Interviewer: The target is the SprT-like domain-containing protein from a Candidatus Poseidoniales archaeon.

Target sequence: MPRPTPAQHEALLRLREHVVSHMNDLGMLGPGNQELLFNTPLGVLRKNATQRHGVTRWKRHQEGLELLTVDLHPRLLTEEWTDYGTFVMFHEFIHALGWRAHDAEFRSLEARWPNKQAVSQGPLFTNTLRLEQAKWIWYCPSCEGKFPRKRRANGRFQCRGCKVNLLDMPRSSSR

Starting minibinder: RKVKVKVDGKIRTFTLDEDLDYEDLEEALAEGEPVYIAVDDNDTIPDYNLPEYGKPPPPVAIKSR

Structure prediction before any mutation:
């Protein structure tokens, strides 16, 4: 597990301040829960992770689970991604409070986050990370969907919604 | 690298494409989280997404037959 830099740690603390304030305003925090979240260690994910945006980590003991840390992707700690990164921490803090599964109750709590535009950025964040490593864009000529990847689709993949074969575009030529 | 995925209640072994993030997939599987995988004719996973944060299933792998 990488250690956050001092600047990353400061950014994590700022995000937590905003998230806990919002959760309190939403009535989601009972006594002790605010202290739990403020005492939770904060960290960062691998800088080359592409799929996970945040993780709540637990240690199993004989009698139960111990909350270890909440880690965010370090790219979320930049100004560009602050609104989404704040939502990601909110999502992980719901896990930290004990809703471990993405069940209906979890989704009901998650849906209370006020910035809906930020909530929708998950797929965009992953695509941004993938594009940095991509050599190819798999392109759907029907819906104009773009899927950055390291290898060509080479006729082996279809757009799920359009059911048409994806075309290979070199990343440098995709506009 | 090989990964074990529970599909319809049964554990199946797949080979993960070398260009894909193995660590994120293995962590998710170890935690029992659902995953979206594309699977080809050779029990290879040439693409995947984790469904967390609204990510959709990957493009569909076309069978060779």
């Amino acid at each position: 597990m990488p250690r956050p830099t001092p600047a990353q740690h400061e950014a994590l603390l700022r995000l937590r301040e905003h998230v806990v304030s919002h959760m309190n305003d939403l009535g989601m925090l009972g006594p002790g829960n605010q202290e739990l979240l403020f005492n939770t260690p904060l960290g960062v994910l691998r800088k080359n992770a592409t799929q996970r945006h945040g993780v709540t980590r637990w240690k199993r003991h004989q009698e139960g689970l111990e909350l270890l840390t909440v880690d965010l992707h370090p790219r979320l700690l930049t100004e560009e991604w602050t609104d989404y990164g704040t939502f990601v921490m909110f999502h992980e803090f719901i896990h930290a409070l004990g809703w471990r599964a993405h069940d209906a109750e979890f989704r009901s709590l998650e849906a209370r986050w006020p910035n809906k535009q930020a909530v929708s950025q998950g797929p965009l964040f992953t695509n941004t990370l993938r594009l940095e490593q991509a050599k190819w864009i798999w392109y759907c000529p029907s819906c104009e969907g773009k899927f950055p990847r390291k290898r060509r689709a080479n006729g082996r993949f279809q757009c799920r919604g359009c059911k048409v074969n994806l075309l290979d575009m070199p990343r440098s030529s995709s506009r | 690298r090989k990964v074990k995925v529970k599909v319809d209640g049964k554990i199946r072994t797949f080979t993960l494409d070398e260009d894909l993030d193995y660590e994120d997939l293995e962590e998710a599987l170890a935690e029992g989280e659902p995953v979206y995988i594309a699977v080809d004719d050779n029990d290879t996973i040439p693409d995947y997404n984790l469904p967390e944060y609204g990510k959709p299933p990957p493009p569909v792998a076309i069978k060779s037959r």

Designer: All structures and effects on binding here are a model's predictions, not measurements.

Interviewer: Take D19G/D24Y/Y48M/V60L. Binder D19 and D24 form salt bridges with target R151 and R46, while Y48 touches Q51 and R130, and V60 touches Q158 and R160. Stronger or weaker?

Designer: Much weaker, by prediction. M48 and L60 keep their backbone hydrogen bonds, but G19 loses contact, and Y24 merely rests against target Q51 and R52. Removing acids from this basic surface probably hurts.

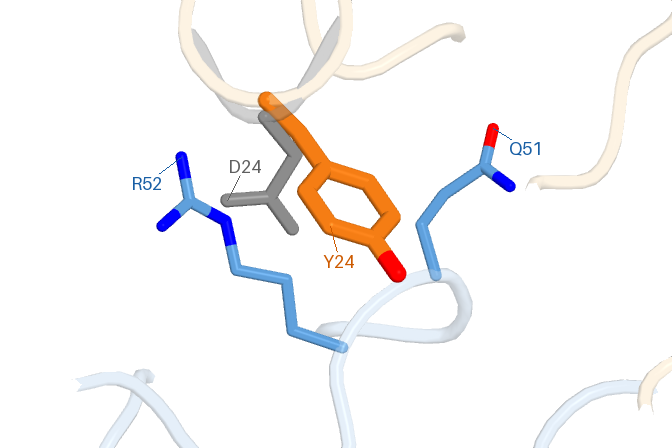
D24Y near target Q51 and R52, with the old side chain gray, the new one orange and target residues blue. Throughout, dashed lines are the polar contacts of just the one model drawn; a bond that most other predictions lack is treated as absent in the text.

Interviewer: Report the expected outcome of D19Q/A28L/Y48A/Y53K. Besides changing D19 and Y48, it replaces binder A28, which grazes target R52, and Y53, which lies against target H53, V88 and H91 and hydrogen-bonds to E92.

Designer: Likely greatly impaired. The model cannot place this variant reliably. Losing an acid and two aromatic rings may matter, but no single replacement can be blamed.

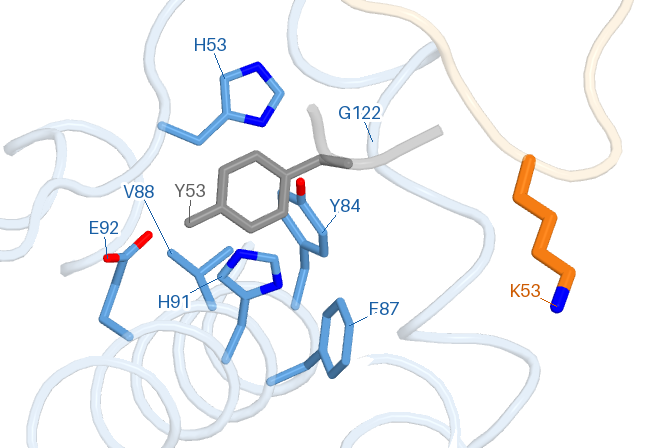
Y53K, overlaid on the earlier pose, near target H53, V88, H91 and E92.

Interviewer: Suppose we introduce D21N/L50S/K55Y/P57L. Binder D21 pairs with target R46, L50 touches Q51 and R52, K55 touches Q51 and T126, and P57 meets R160. What happens?

Designer: Predicted binding weakens sharply, with no dependable pose. Neutralizing D21 and shrinking L50 could both loosen the grip on the target loop spanning R46 to R52.

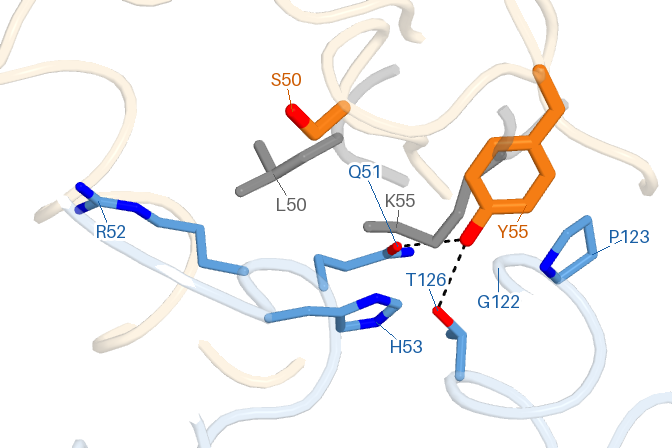
K55Y and L50S near target Q51, R52 and T126.

Interviewer: Binder N49 hydrogen-bonds to target Q51 and R130, and K55 to the backbone of Q51. Does N49F/K55A compromise recognition?

Designer: Yes, severely, in the prediction. F49 only brushes target Q51, and A55 keeps just T126. Binder Y53 also loses target H91 and E92. Phenylalanine cannot reproduce the amide's hydrogen bonds, which may contribute.

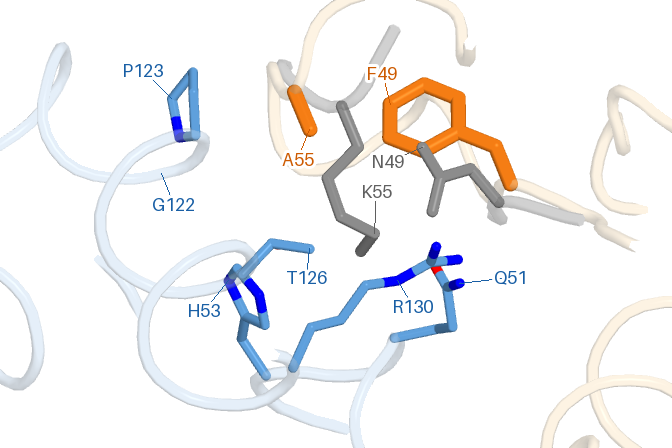
K55A and N49F near target Q51, T126 and R130.

Interviewer: What would you expect from Y48F/K55M/P58V/P59A? Binder Y48 and K55 both contact target Q51, the backbone of P58 bonds to R160, and P59 sits against W138, F147, F157 and L166.

Designer: Probably much weaker binding, and the placement becomes uncertain. Replacing neighboring prolines may reshape the loop that reaches this hydrophobic patch, though the replacements cannot be separated.

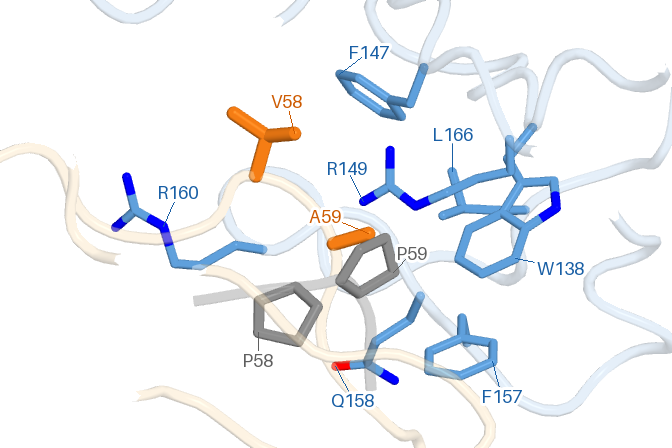
P59A and P58V near target W138, F147, F157, R160 and L166.

Interviewer: Binder D24 pairs with target R46 and bonds to the backbone of T50, Q51 and R52. Binder L50 touches Q51 and R52 too. Is D24R/L50Q stronger or weaker?

Designer: Far weaker, the model predicts, without settling on a pose. Arginine plausibly clashes in charge with the target's arginines, and it cannot accept hydrogen bonds as aspartate does.

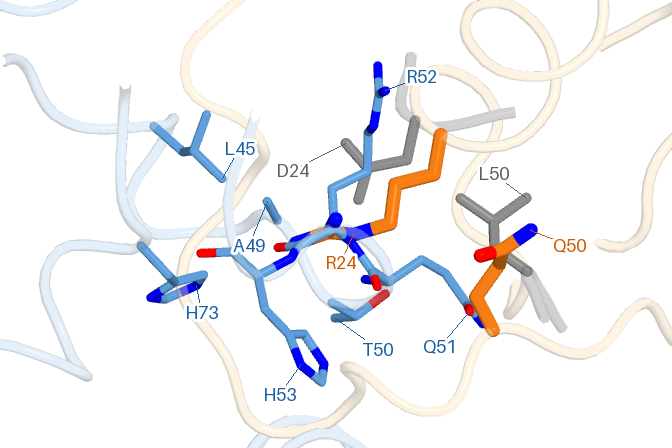
D24R and L50Q, overlaid on the earlier pose, near target T50, Q51 and R52.

Interviewer: Give the outlook for Y48T/Y53N/P58Q/I62Q. Binder Y48 touches target Q51, Y53 the site around V88, P58 touches R160, and I62 runs along R156, F157 and Q158.

Designer: Binding is likely much impaired, with no trustworthy arrangement to inspect. All the incoming side chains are polar, so lost hydrophobic packing is a reasonable guess.

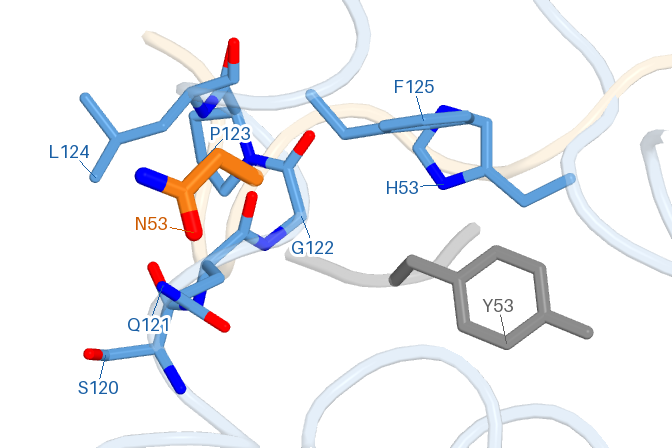
Y53N, overlaid on the earlier pose, near target H53, G122 and P123.

Interviewer: Suppose D24T/N49W goes in, changing the binder's acid beside target R46 and its amide bonded to Q51 and R130. What follows?

Designer: Binding would probably weaken. T24 retains only contact with target R52, and W49 leans on T126 and R130. The added bulk apparently fails to repay the lost salt bridge and hydrogen bonds.

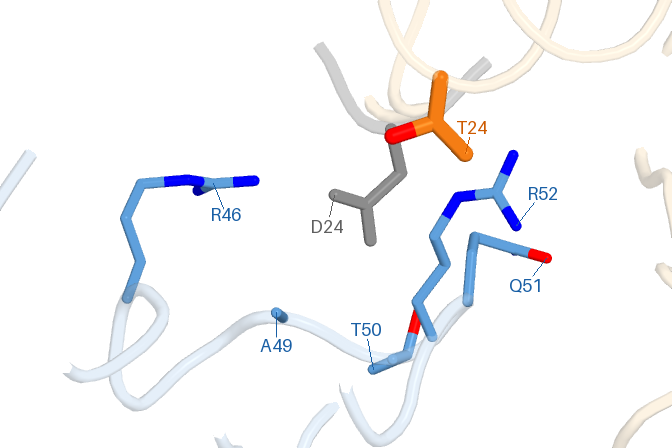
D24T near target R46, T50, Q51 and R52.

Interviewer: Binder P57 rests on target R160. Does P57Y compromise recognition?

Designer: Yes, it is predicted to. Y57 hardly reaches target R160, and farther away binder N49 loses its bond to R130. Proline may help hold the loop in shape.

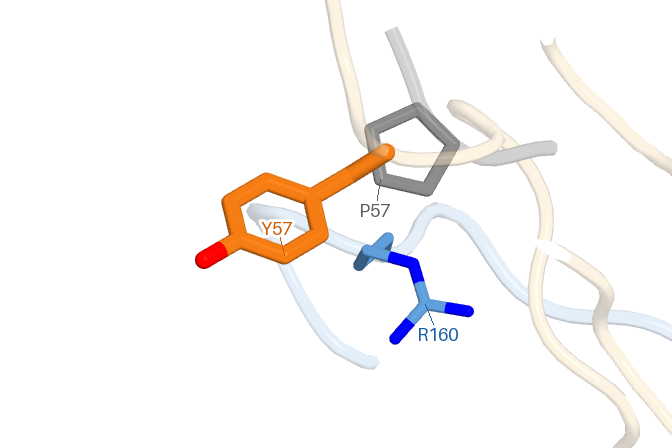
P57Y beside target R160.

Interviewer: Binder Y53 contacts target H53, V88 and H91 and hydrogen-bonds to E92. What should Y53F do to binding?

Designer: Probably strengthen it, so this variant becomes the incumbent. F53 gives up the bond to target E92, keeps the other contacts and adds F87. The site seems to suit a nonpolar ring, perhaps because burying a hydroxyl costs more than its hydrogen bond returns.

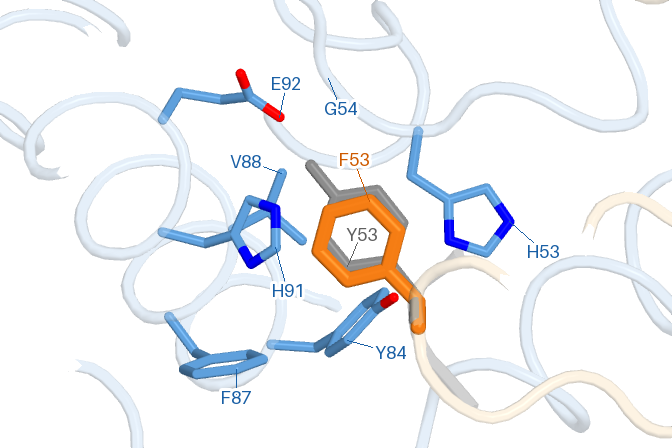
Y53F among target H53, F87, V88, H91 and E92.

Interviewer: On that background, binder E23 pairs with target R46, E33 grazes H102, G54 grazes P123, and K55 touches Q51 and T126. Stronger or weaker for E23Y/E33Q/G54W/K55N?

Designer: Predicted to be much weaker. W54 reaches target E110, V119 and P123, and N55 bonds to T126, but Y23 barely meets R46 and Q33 barely meets R52. Binder D21 and D24 also lose backbone bonds to the target, which may outweigh the gains.

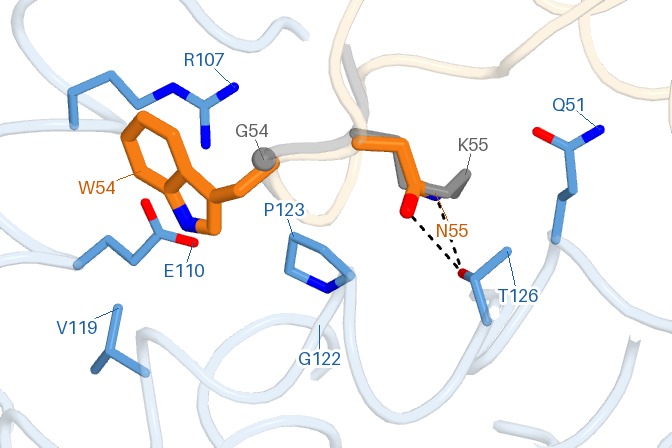
K55N and G54W near target E110, V119, P123 and T126.

Interviewer: Binder E52 forms a salt bridge with target R52. How is E52A expected to compare with the incumbent?

Designer: Likely impaired. A52 makes no lasting contact. As the only replacement, it suggests that the glutamate is useful among these arginine and histidine side chains.

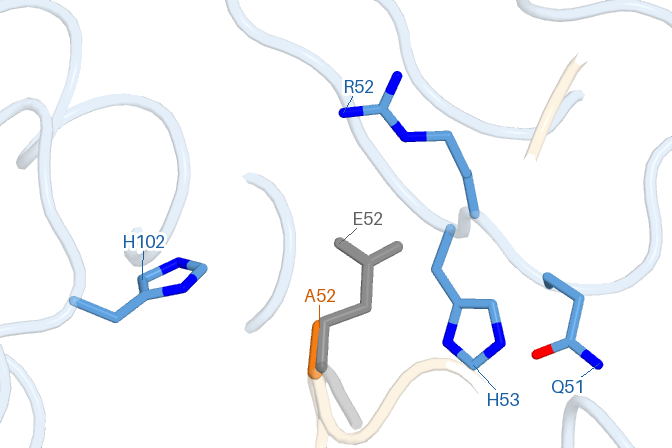
E52A near target R52, H53 and H102.

Interviewer: Suppose P58L is introduced, where the binder's backbone bonds to target R160. What happens?

Designer: Predicted binding drops greatly. L58 keeps that bond, so the local contacts don't explain it. Binder D21 and N49 lose bonds to target T50 and Q51, hinting that proline helps position distant parts of the interface.

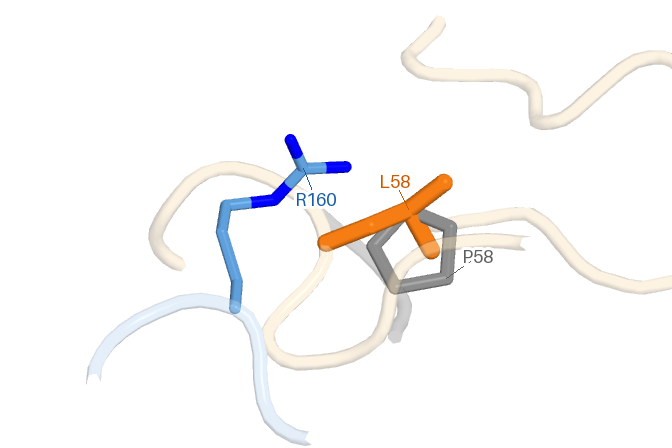
P58L beside target R160.

Interviewer: Binder I11 has no stable contact, P46 touches target F157, K55 touches Q51 and T126, and I62 lies along R156 to Q158. Does I11V/P46L/K55Q/I62K compromise recognition?

Designer: No, predicted recognition improves, giving a new incumbent. V11 stays clear of the target. L46 adds a backbone bond to target R151, Q55 trades its bond to Q51 for one to R130, and K62 adds one to N165. These bonds may help, but the credit is shared.

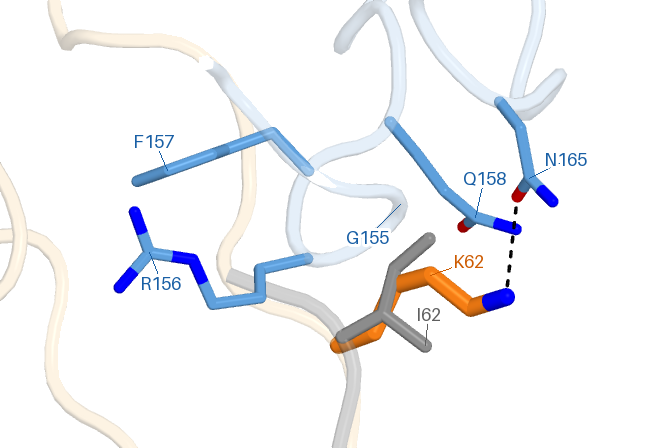
I62K beside target R156, F157, Q158 and N165.

Interviewer: What do you expect from D17V/E23N/D47E/G54E? Binder D17 pairs with target R151 and R156, E23 with R46, and D47 with R149, while G54 skims P123.

Designer: Probably a large loss of binding. E47 preserves its salt bridge and E54 contacts target P123, but V17 and N23 forfeit theirs. Acids apparently count where they face a positive partner.

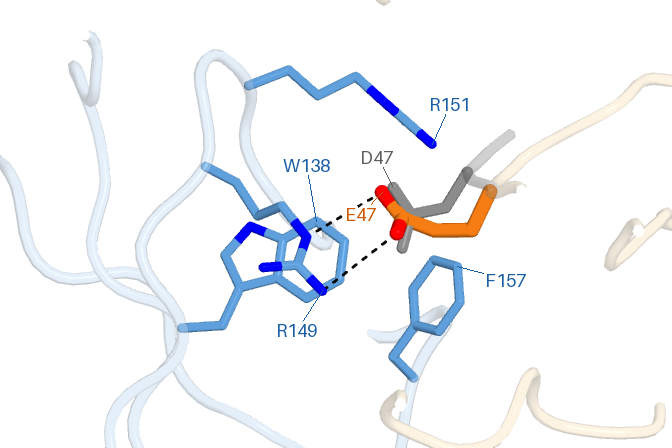
D47E near target W138, R149 and F157.

Interviewer: Binder Q55 touches target T126 and bonds to R130, and P59 covers W138, F147, F157 and L166. Is Q55V/P59G stronger or weaker?

Designer: Stronger, by prediction, and both replacements are kept. V55 retains target T126, while G59 makes a backbone bond with R160. Binder V60 now covers W138, F147 and L166, and A61 and K63 take over the backbone pairing with Q158 and R156. Glycine may let the strand slide by one residue, though its effect isn't isolated.

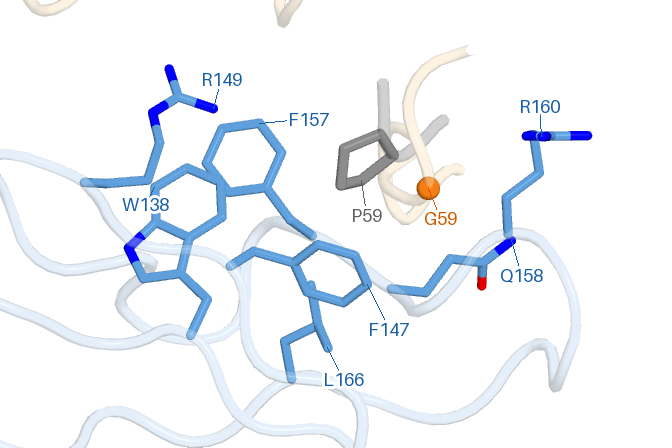
P59G near target W138, F147, F157, R160 and L166.

Interviewer: Which design is best overall?

Designer: That one, carrying I11V/P46L/Y53F/K55V/P59G/I62K. It has a confidently modelled interface and is predicted to bind far better than the start.

Final sequence: RKVKVKVDGKVRTFTLDEDLDYEDLEEALAEGEPVYIAVDDNDTILDYNLPEFGVPPPGVAKKSR

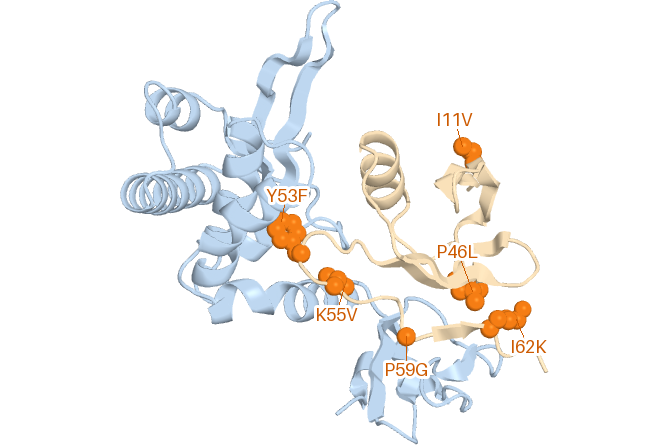
The whole final complex, with the target pale blue, the binder pale orange and side chains that differ from the start as orange spheres.

Interviewer: What does this target want from a binder?

Designer: The predictions favor acids facing its basic loops: binder D17, D19 and D47 near target R149 and R151, and D21, D24, E27 and E31 near R46, R52 and R57. Binder E52 is worth keeping too, although it ends up bonded to target H91 and H102.

They favor phenylalanine at binder 53, against target H53, F87, V88 and H91, and an amide at 49 for R130. Valine serves at binder 55, against target T126, and at 60, against the patch around W138. The binder's backbone should pair with target R156, Q158 and R160, and glycine at 59 is compatible with that.

They disfavor stripping or reversing those charges, putting large aromatics at binder 49 or small or charged polar residues at 53, and replacing P57 or P58. The evidence is clearest at binder 52, 53, 57 and 58, each changed alone. The rest is inferred from contacts and combined replacements.